Interviewer: The target is GSK3B-interacting protein, with this sequence: METDYNPMELSNMSGFEESSELNGFEGTEVKDMRLEAEAVVNDVLFAVKNMFVSKSLRCADDVAYINVETKERNRYCLELTEAGLRVVGHAFDQVEEHVQMPYHETVYSLLDTLSPAYREAFGNALLQRLEALKRDGQS

The starting minibinder is: SKYEEFKEELREKARSLRRRAEELGNESLISDVDRMSERGLAALEEAGEYSEELAEIINGMIRQIERVIARKERRARRQ

This is the structural model for those sequences.
């Protein structure tokens, strides 16, 4: 049965409150794509084998690089700019010359093309969340 | 119930984001909103109950899509 969990305001869907913080926000802050890249990583870690913002490729206000290893064990280096995300290499921390991959507006669109296991991850969202909860609860 | 309330809010948010993506004329963002909505509702229905952990995953997807939409809207106004 449904739990009548109601202060329910939940504070009222606490995730939805972020709108007030976003009012003066210029999107992902052109001045620091690194911050955007970290948010991207945090939101999709449940669906990949490994993912982290590159420490060796030069990140600037307008560009960041993200390394990802999918559950299929494929590795990519992604570029994040105002145009979106695209694959720029097929190994960690590598930018391949002559790679002209299309930009995707969101990381979700990009991972859907790269990773069948990502597409399945929402079928196991509860299990993935329990793993994340165990990490947070280990203090 | 909290479960039904959250599902309704997800549907409403998805409709709002979809309309904004349509106004931008951005087929990729429209598809991303639809995928988020379908997957979020499916995950809630598979769980069968409200969970703050699942809600936070769904809200994270919403935040990321909304940030992209808002950035595109600001660019369109600043021409």
């Amino acid at each position: 049965m449904e739990t009548d969990y109601n202060p329910m305001e939940l504070s009222n869907m606490s995730g939805f409150e972020e709108s007030s913080e976003l009012n003066g926000f210029e999107g992902t802050e052109v001045k620091d794509m690194r911050l955007e890249a970290e948010a991207v990583v945090n939101d999709v870690l449940f669906a990949v084998k490994n993912m982290f913002v590159s420490k060796s490729l030069r990140c600037a206000d307008d560009v960041a690089y993200i390394n990802v290893e999918t559950k299929e064990r494929n590795r990519y280096c992604l570029e994040l700019t105002e145009a979106g995300l695209r694959v720029v290499g097929h190994a960690f921390d590598q930018v391949e010359e002559h790679v002209q991959m299309p930009y995707h507006e969101t990381v979700y669109s990009l991972l859907d093309t790269l990773s069948p296991a990502y597409r399945e991850a929402f079928g196991n969202a509860l299990l993935q969340r329990l793993e994340a909860l165990k990490r947070d609860g280990q203090s | 119930s909290k479960y039904e309330e959250f599902k309704e809010e997800l549907r409403e948010k998805a409709r709002s984001l979809r309309r904004r993506a349509e106004e931008l004329g951005n087929e990729s963002l429209i598809s991303d909103v639809d995928r988020m909505s379908e997957r979020g509702l499916a995950a809630l229905e598979e769980a069968g109950e409200y969970s703050e952990e699942l809600a936070e995953i769904i809200n994270g997807m919403i935040r990321q899509i909304e940030r992209v939409i808002a950035r595109k809207e600001r660019r369109a106004r600043r021409q």

Designer: All structures and binding effects here are computed, not measured.

Interviewer: If I57S goes into the binder, is the predicted complex more or less stable?

Designer: About equally stable. In helix 3, Ile57 only grazes the target's Phe122 and Arg129. The smaller serine rests against the target's Phe46 in a shifted pose, so there seems to be little packing to lose. The starting design remains the template.

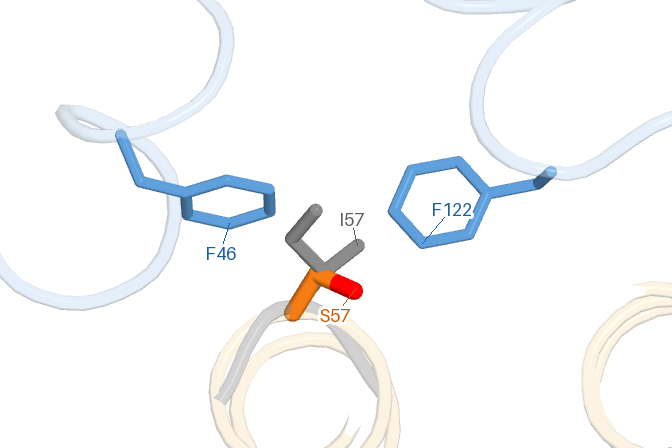
I57S near target Phe46 and Phe122, with the old binder laid onto the new pose, the old side chain gray, the new one orange and target residues blue. Only one of the repeated predictions is pictured each time, with dashes for its possible hydrogen bonds; the text counts only contacts that most of the models share.

Interviewer: Is R39D+Q64R predicted to bind better than the template, worse, or the same?

Designer: Worse. Arg39, in helix 2, forms a salt bridge with the target's Asp112 and lies against its Phe122; aspartate holds neither. Arg64, in helix 3, pairs with the target's Glu36 and Asp43 as the pose moves, but that apparently cannot make up the loss.

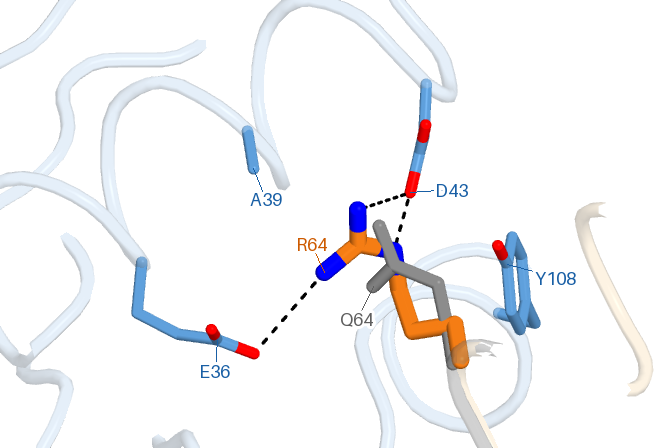
Q64R with target Glu36, Asp43 and Tyr108, the old binder overlaid on the new pose.

Interviewer: Does D32T+R74I reduce the predicted affinity?

Designer: Yes, it seems to decrease, though the model cannot place this variant reliably. Asp32, in helix 2, hydrogen-bonds to the target's Thr106, while Arg74 has no lasting partner on the target. Losing that bond is a possible cause, but the new contacts are unknown.

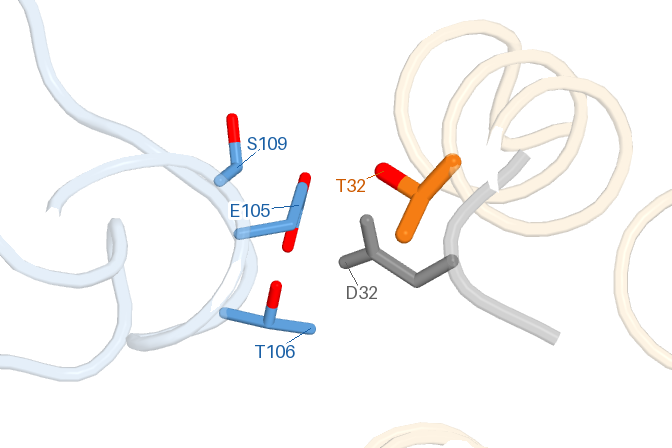
D32T with target Glu105, Thr106 and Ser109.

Interviewer: Does R35D+E52Y impair modelled binding?

Designer: No, it is left intact, and the template stays. In helix 2, Arg35's salt bridge to the target's Asp112 gives way to two neighboring negative charges, and the pose shifts. Position 52 stays clear of the target. The contacts don't explain the tolerance, but this bridge looks dispensable here.

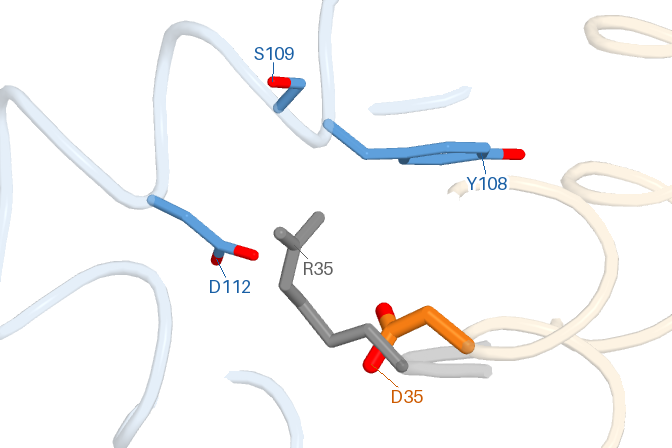
R35D with target Tyr108, Ser109 and Asp112.

Interviewer: Is S28E a predicted improvement over the template?

Designer: Yes, an improvement. Ser28, in helix 2, only brushes the target's Glu105. Glutamate reaches further, lying against the target's His104 and Glu105 and hydrogen-bonding to the Glu105 backbone and to Ser109. The pose adjusts, and the binder's Leu54 meets the target's Leu126. These gains presumably outweigh the like charge of Glu105. This variant becomes the template.

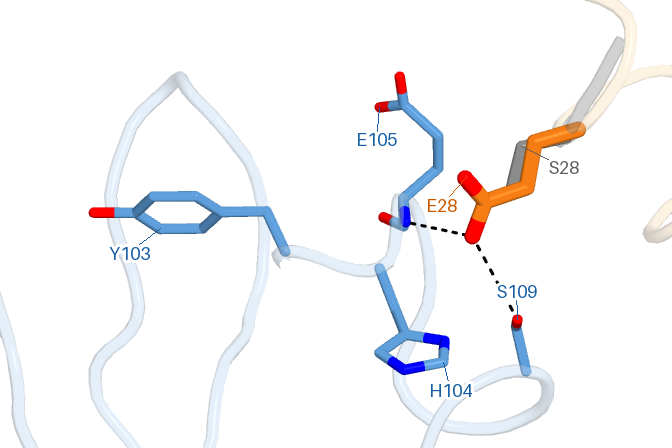
S28E with target His104, Glu105 and Ser109, the old binder overlaid on the new pose.

Interviewer: With Q64R+V68M, is the modelled complex more or less stable?

Designer: Less stable. Arg64 gains salt bridges to the target's Glu36 and Asp43, but gives up glutamine's hydrogen bond to the target's Ala39 backbone. Met68, a helical turn along, makes only glancing contact, as valine does, and the binder's Arg67 comes off Glu36. Either change could be responsible.

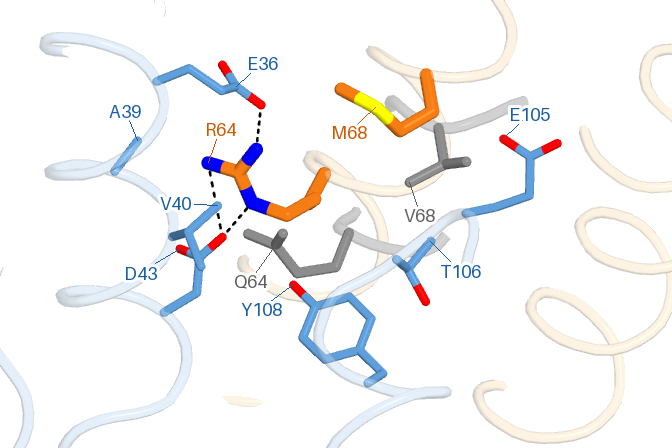
Q64R+V68M with target Glu36, Ala39, Asp43 and Glu105.

Interviewer: Is E12V+R77Y expected to bind better, worse, or the same?

Designer: Worse. Neither position, in helices 1 and 3, holds on to the target before or after, so the contacts offer no explanation.

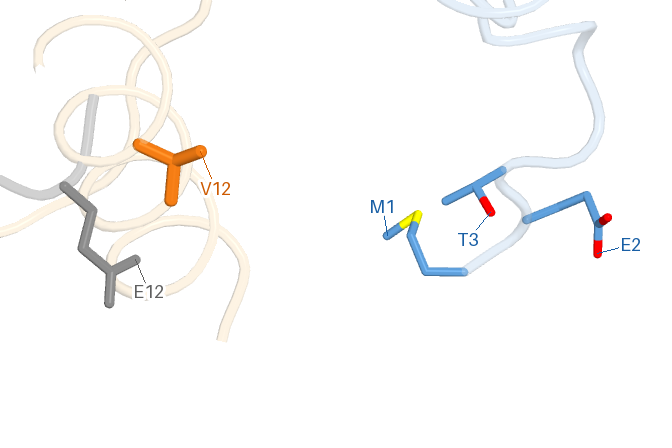
E12V with target Met1, Glu2 and Thr3.

Interviewer: Does Q64R+R67F reduce the computed affinity?

Designer: No, it seems to increase. Arg64 trades glutamine's hydrogen bonds for salt bridges to the target's Glu36 and Asp43, still resting on its Val40 and Tyr108. Phe67 lies against Glu36, as arginine does. A positive charge plausibly suits this acidic patch, but Q64R also appears in two weaker variants, so the credit belongs to the pair. Both changes enter the template.

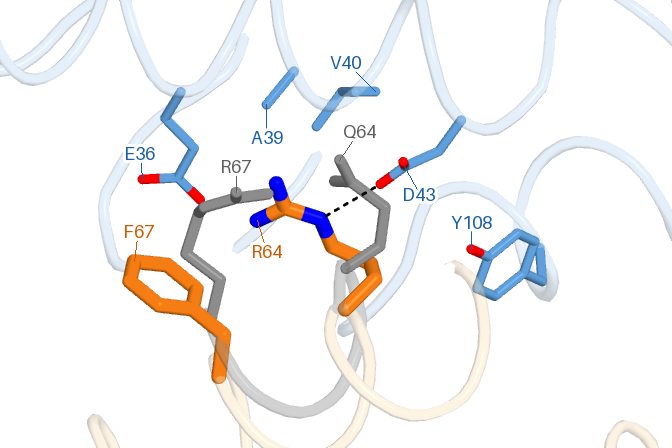
Q64R+R67F with target Glu36, Val40, Asp43 and Tyr108.

Interviewer: Does R35W+R71K impair predicted binding?

Designer: Yes, severely. Trp35 swaps the bridge to the target's Asp112 for packing against its Tyr108, Tyr118, Arg119 and Phe122. Lys71, in helix 3, keeps the bridge to the target's Glu36 but moves from Glu82 to Glu29. The pose shifts, and the binder's Arg39 also loses Asp112. Since aspartate at 35 was tolerated, the bulky ring may be displacing the helix, though lysine could contribute.

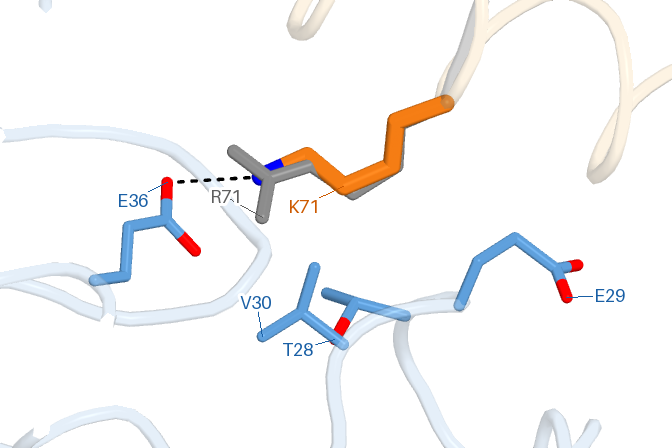
R71K with target Glu29 and Glu36, the old binder overlaid on the new pose.

Interviewer: Is R39D+E46A an improvement in the predictions?

Designer: No, a step backward. Asp39 finds a salt bridge with the target's Arg119 but abandons its Asp112 and Phe122, while Ala46 merely skims its Leu130. The binder's Arg35 also ends up near the like charge of Arg119. The new bridge seems a poor substitute for arginine's contacts.

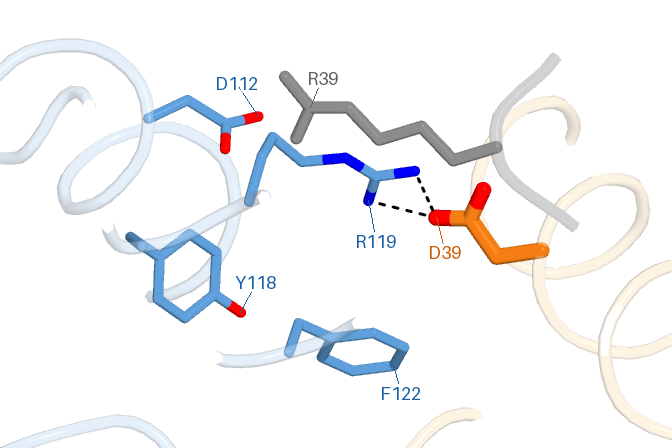
R39D with target Asp112, Arg119 and Phe122.

Interviewer: If F67E goes in, is the computed complex more or less stable?

Designer: Less stable. A ring resting on the target's Glu36 becomes a negative charge beside it, so repulsion and lost packing are likely causes. The binder's Ala43 and Arg71 also lose touch with the target's Leu126 and Glu82, respectively.

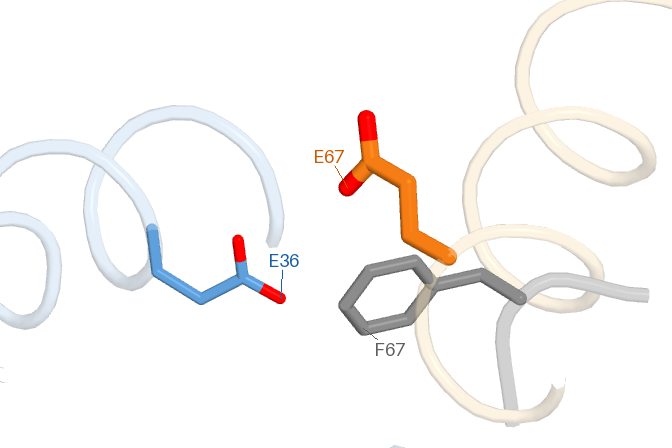
F67E with target Glu36.

Interviewer: Is D32N+R64E predicted to be better, worse, or the same?

Designer: Far worse. Asn32 keeps the hydrogen bond to the target's Thr106, though not the packing. Glu64 forfeits the bridges to the target's Glu36 and Asp43 and sets its own negative charge near Asp43, and the binder's Ile65 slips off the target's Tyr108. The charge reversal is the likelier culprit.

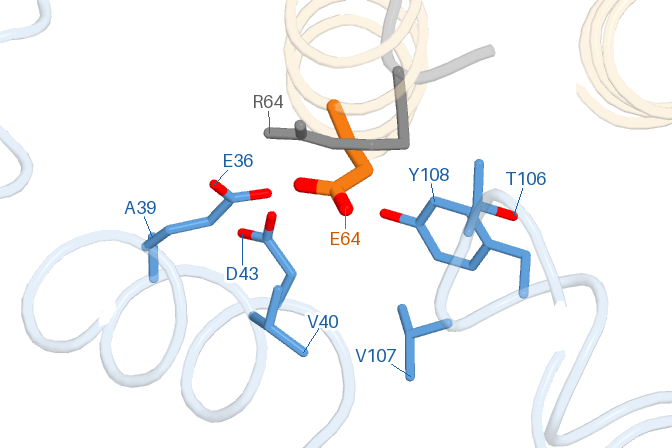
R64E with target Glu36, Asp43 and Tyr108.

Interviewer: Does E28Y+I65V reduce the modelled affinity?

Designer: Yes, it seems to fall sharply. Tyr28 hardly reaches the target's Glu105 and loses glutamate's hydrogen bonds to that residue's backbone and to Ser109. Val65 still rests on the target's Tyr108, as isoleucine does. That points to position 28, consistent with the gain from S28E.

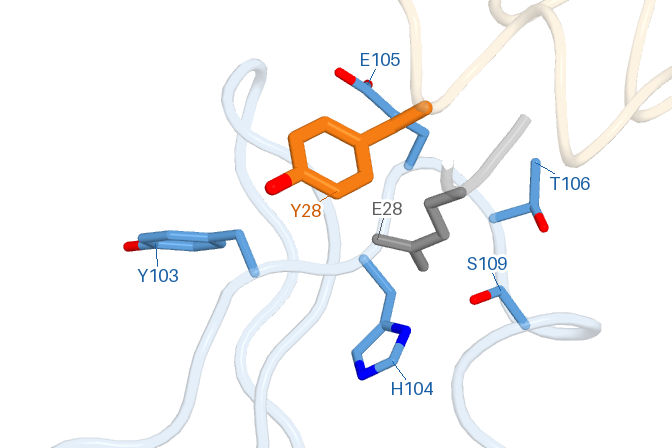
E28Y with target His104, Glu105 and Ser109.

Interviewer: Does R39H impair computed binding?

Designer: Yes, badly. Histidine still lies against the target's Phe122, but the salt bridge to its Asp112 disappears and the pose moves. Histidine is shorter and mostly neutral, so this site appears to need arginine's reach and charge, which also fits both R39D variants.

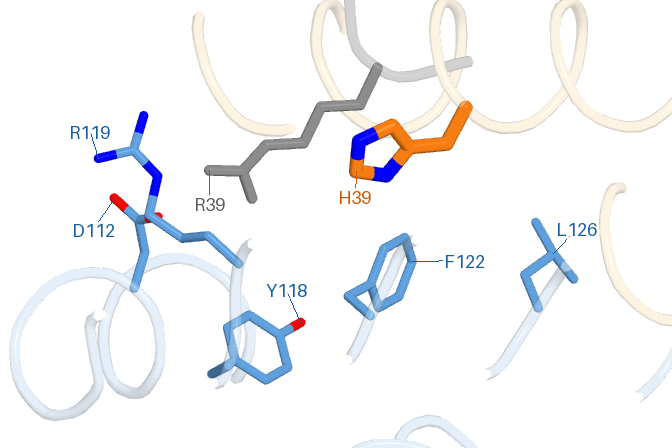
R39H with target Asp112 and Phe122.

Interviewer: Is N26D expected to improve on the template?

Designer: No, it is a step backward. Asn26, in the loop before helix 2, hydrogen-bonds to the target's Glu105. Aspartate has a similar shape but lacks the amide donor and probably repels Glu105. The binder's Glu28 also loses contact with the target's His104.

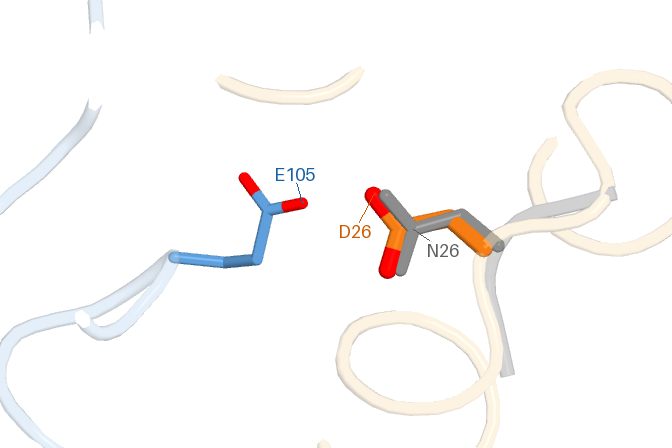
N26D with target Glu105, the old binder overlaid on the new pose.

Interviewer: With N26Q+D32V, is the predicted complex more or less stable?

Designer: Less stable. The longer Gln26 only grazes the target's Glu105, and nonpolar Val32 cannot hydrogen-bond to its Thr106. Both positions lose their bond, so either may account for the drop.

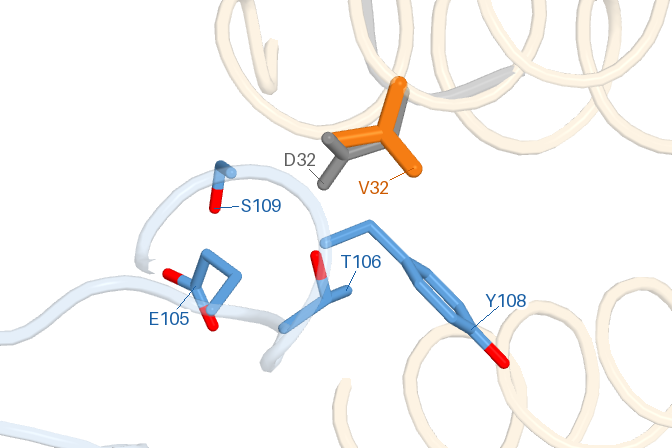
D32V with target Thr106, Tyr108 and Ser109.

Interviewer: Is S51N+K72R modelled as better, worse, or the same?

Designer: Better, and both changes are kept. Arg72, in helix 3, preserves lysine's salt bridge to the target's Glu105 and adds a hydrogen bond to its Ala83 backbone, although the binder's Arg75 loses a bridge to the target's Glu82. Loop position 51 has no lasting target contact either way. Arginine's extra donors probably explain the gain, but no variant separates the changes.

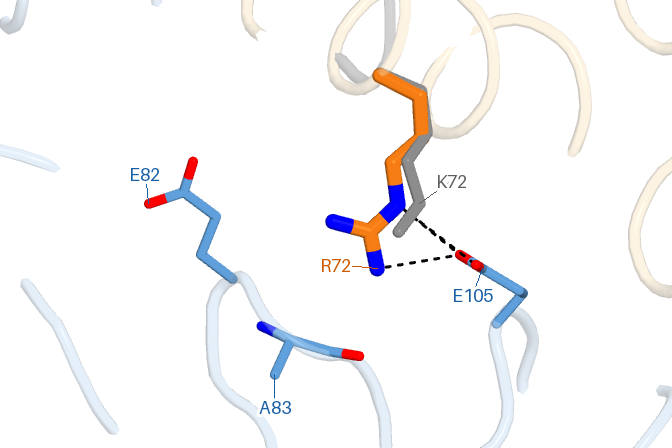
K72R with target Glu82, Ala83 and Glu105.

Interviewer: Which design is best overall?

Designer: The one carrying S28E+S51N+Q64R+R67F+K72R, predicted to bind far better than the start, with a confidently modelled interface. Its sequence is: SKYEEFKEELREKARSLRRRAEELGNEELISDVDRMSERGLAALEEAGEYNEELAEIINGMIRRIEFVIARRERRARRQ

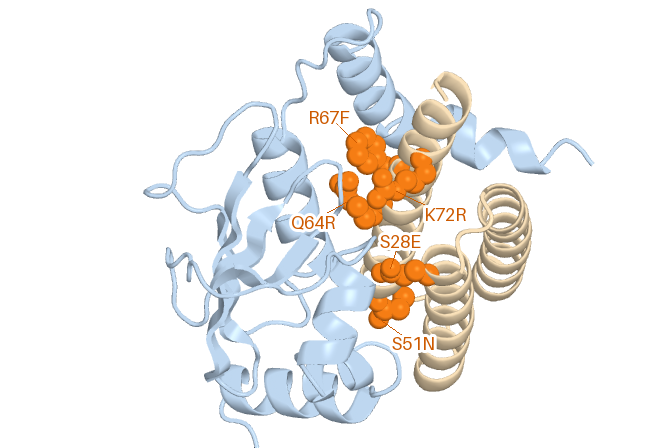
The whole final complex, with the target pale blue, the binder pale orange and side chains that differ from the start as orange spheres.

Interviewer: What does this target want from a binder?

Designer: The predictions favor arginines facing its acidic residues: binder position 39 to Asp112, 64 to Asp43, 71 to Glu36 and 72 to Glu105. Arg35 also pairs with Asp112 but seems less essential. Along the target's loop from His104 to Thr106, they favor well-fitted hydrogen-bonding groups: the binder's Asn26, Glu28 and Asp32.

Nonpolar packing completes the modelled interface, with the binder's Ala43, Ile57, Met61 and Ile65 on the target's aromatic patch of Phe46, Tyr108 and Phe122, and the binder's Phe67 against Glu36.

The predictions disfavor negative charge at binder positions 26, 39, 64 and 67, histidine at 39, and probably bulky rings at 28 and 35. An acid can still sit beside the target's acids when it brings hydrogen bonds of its own, as Glu28 does.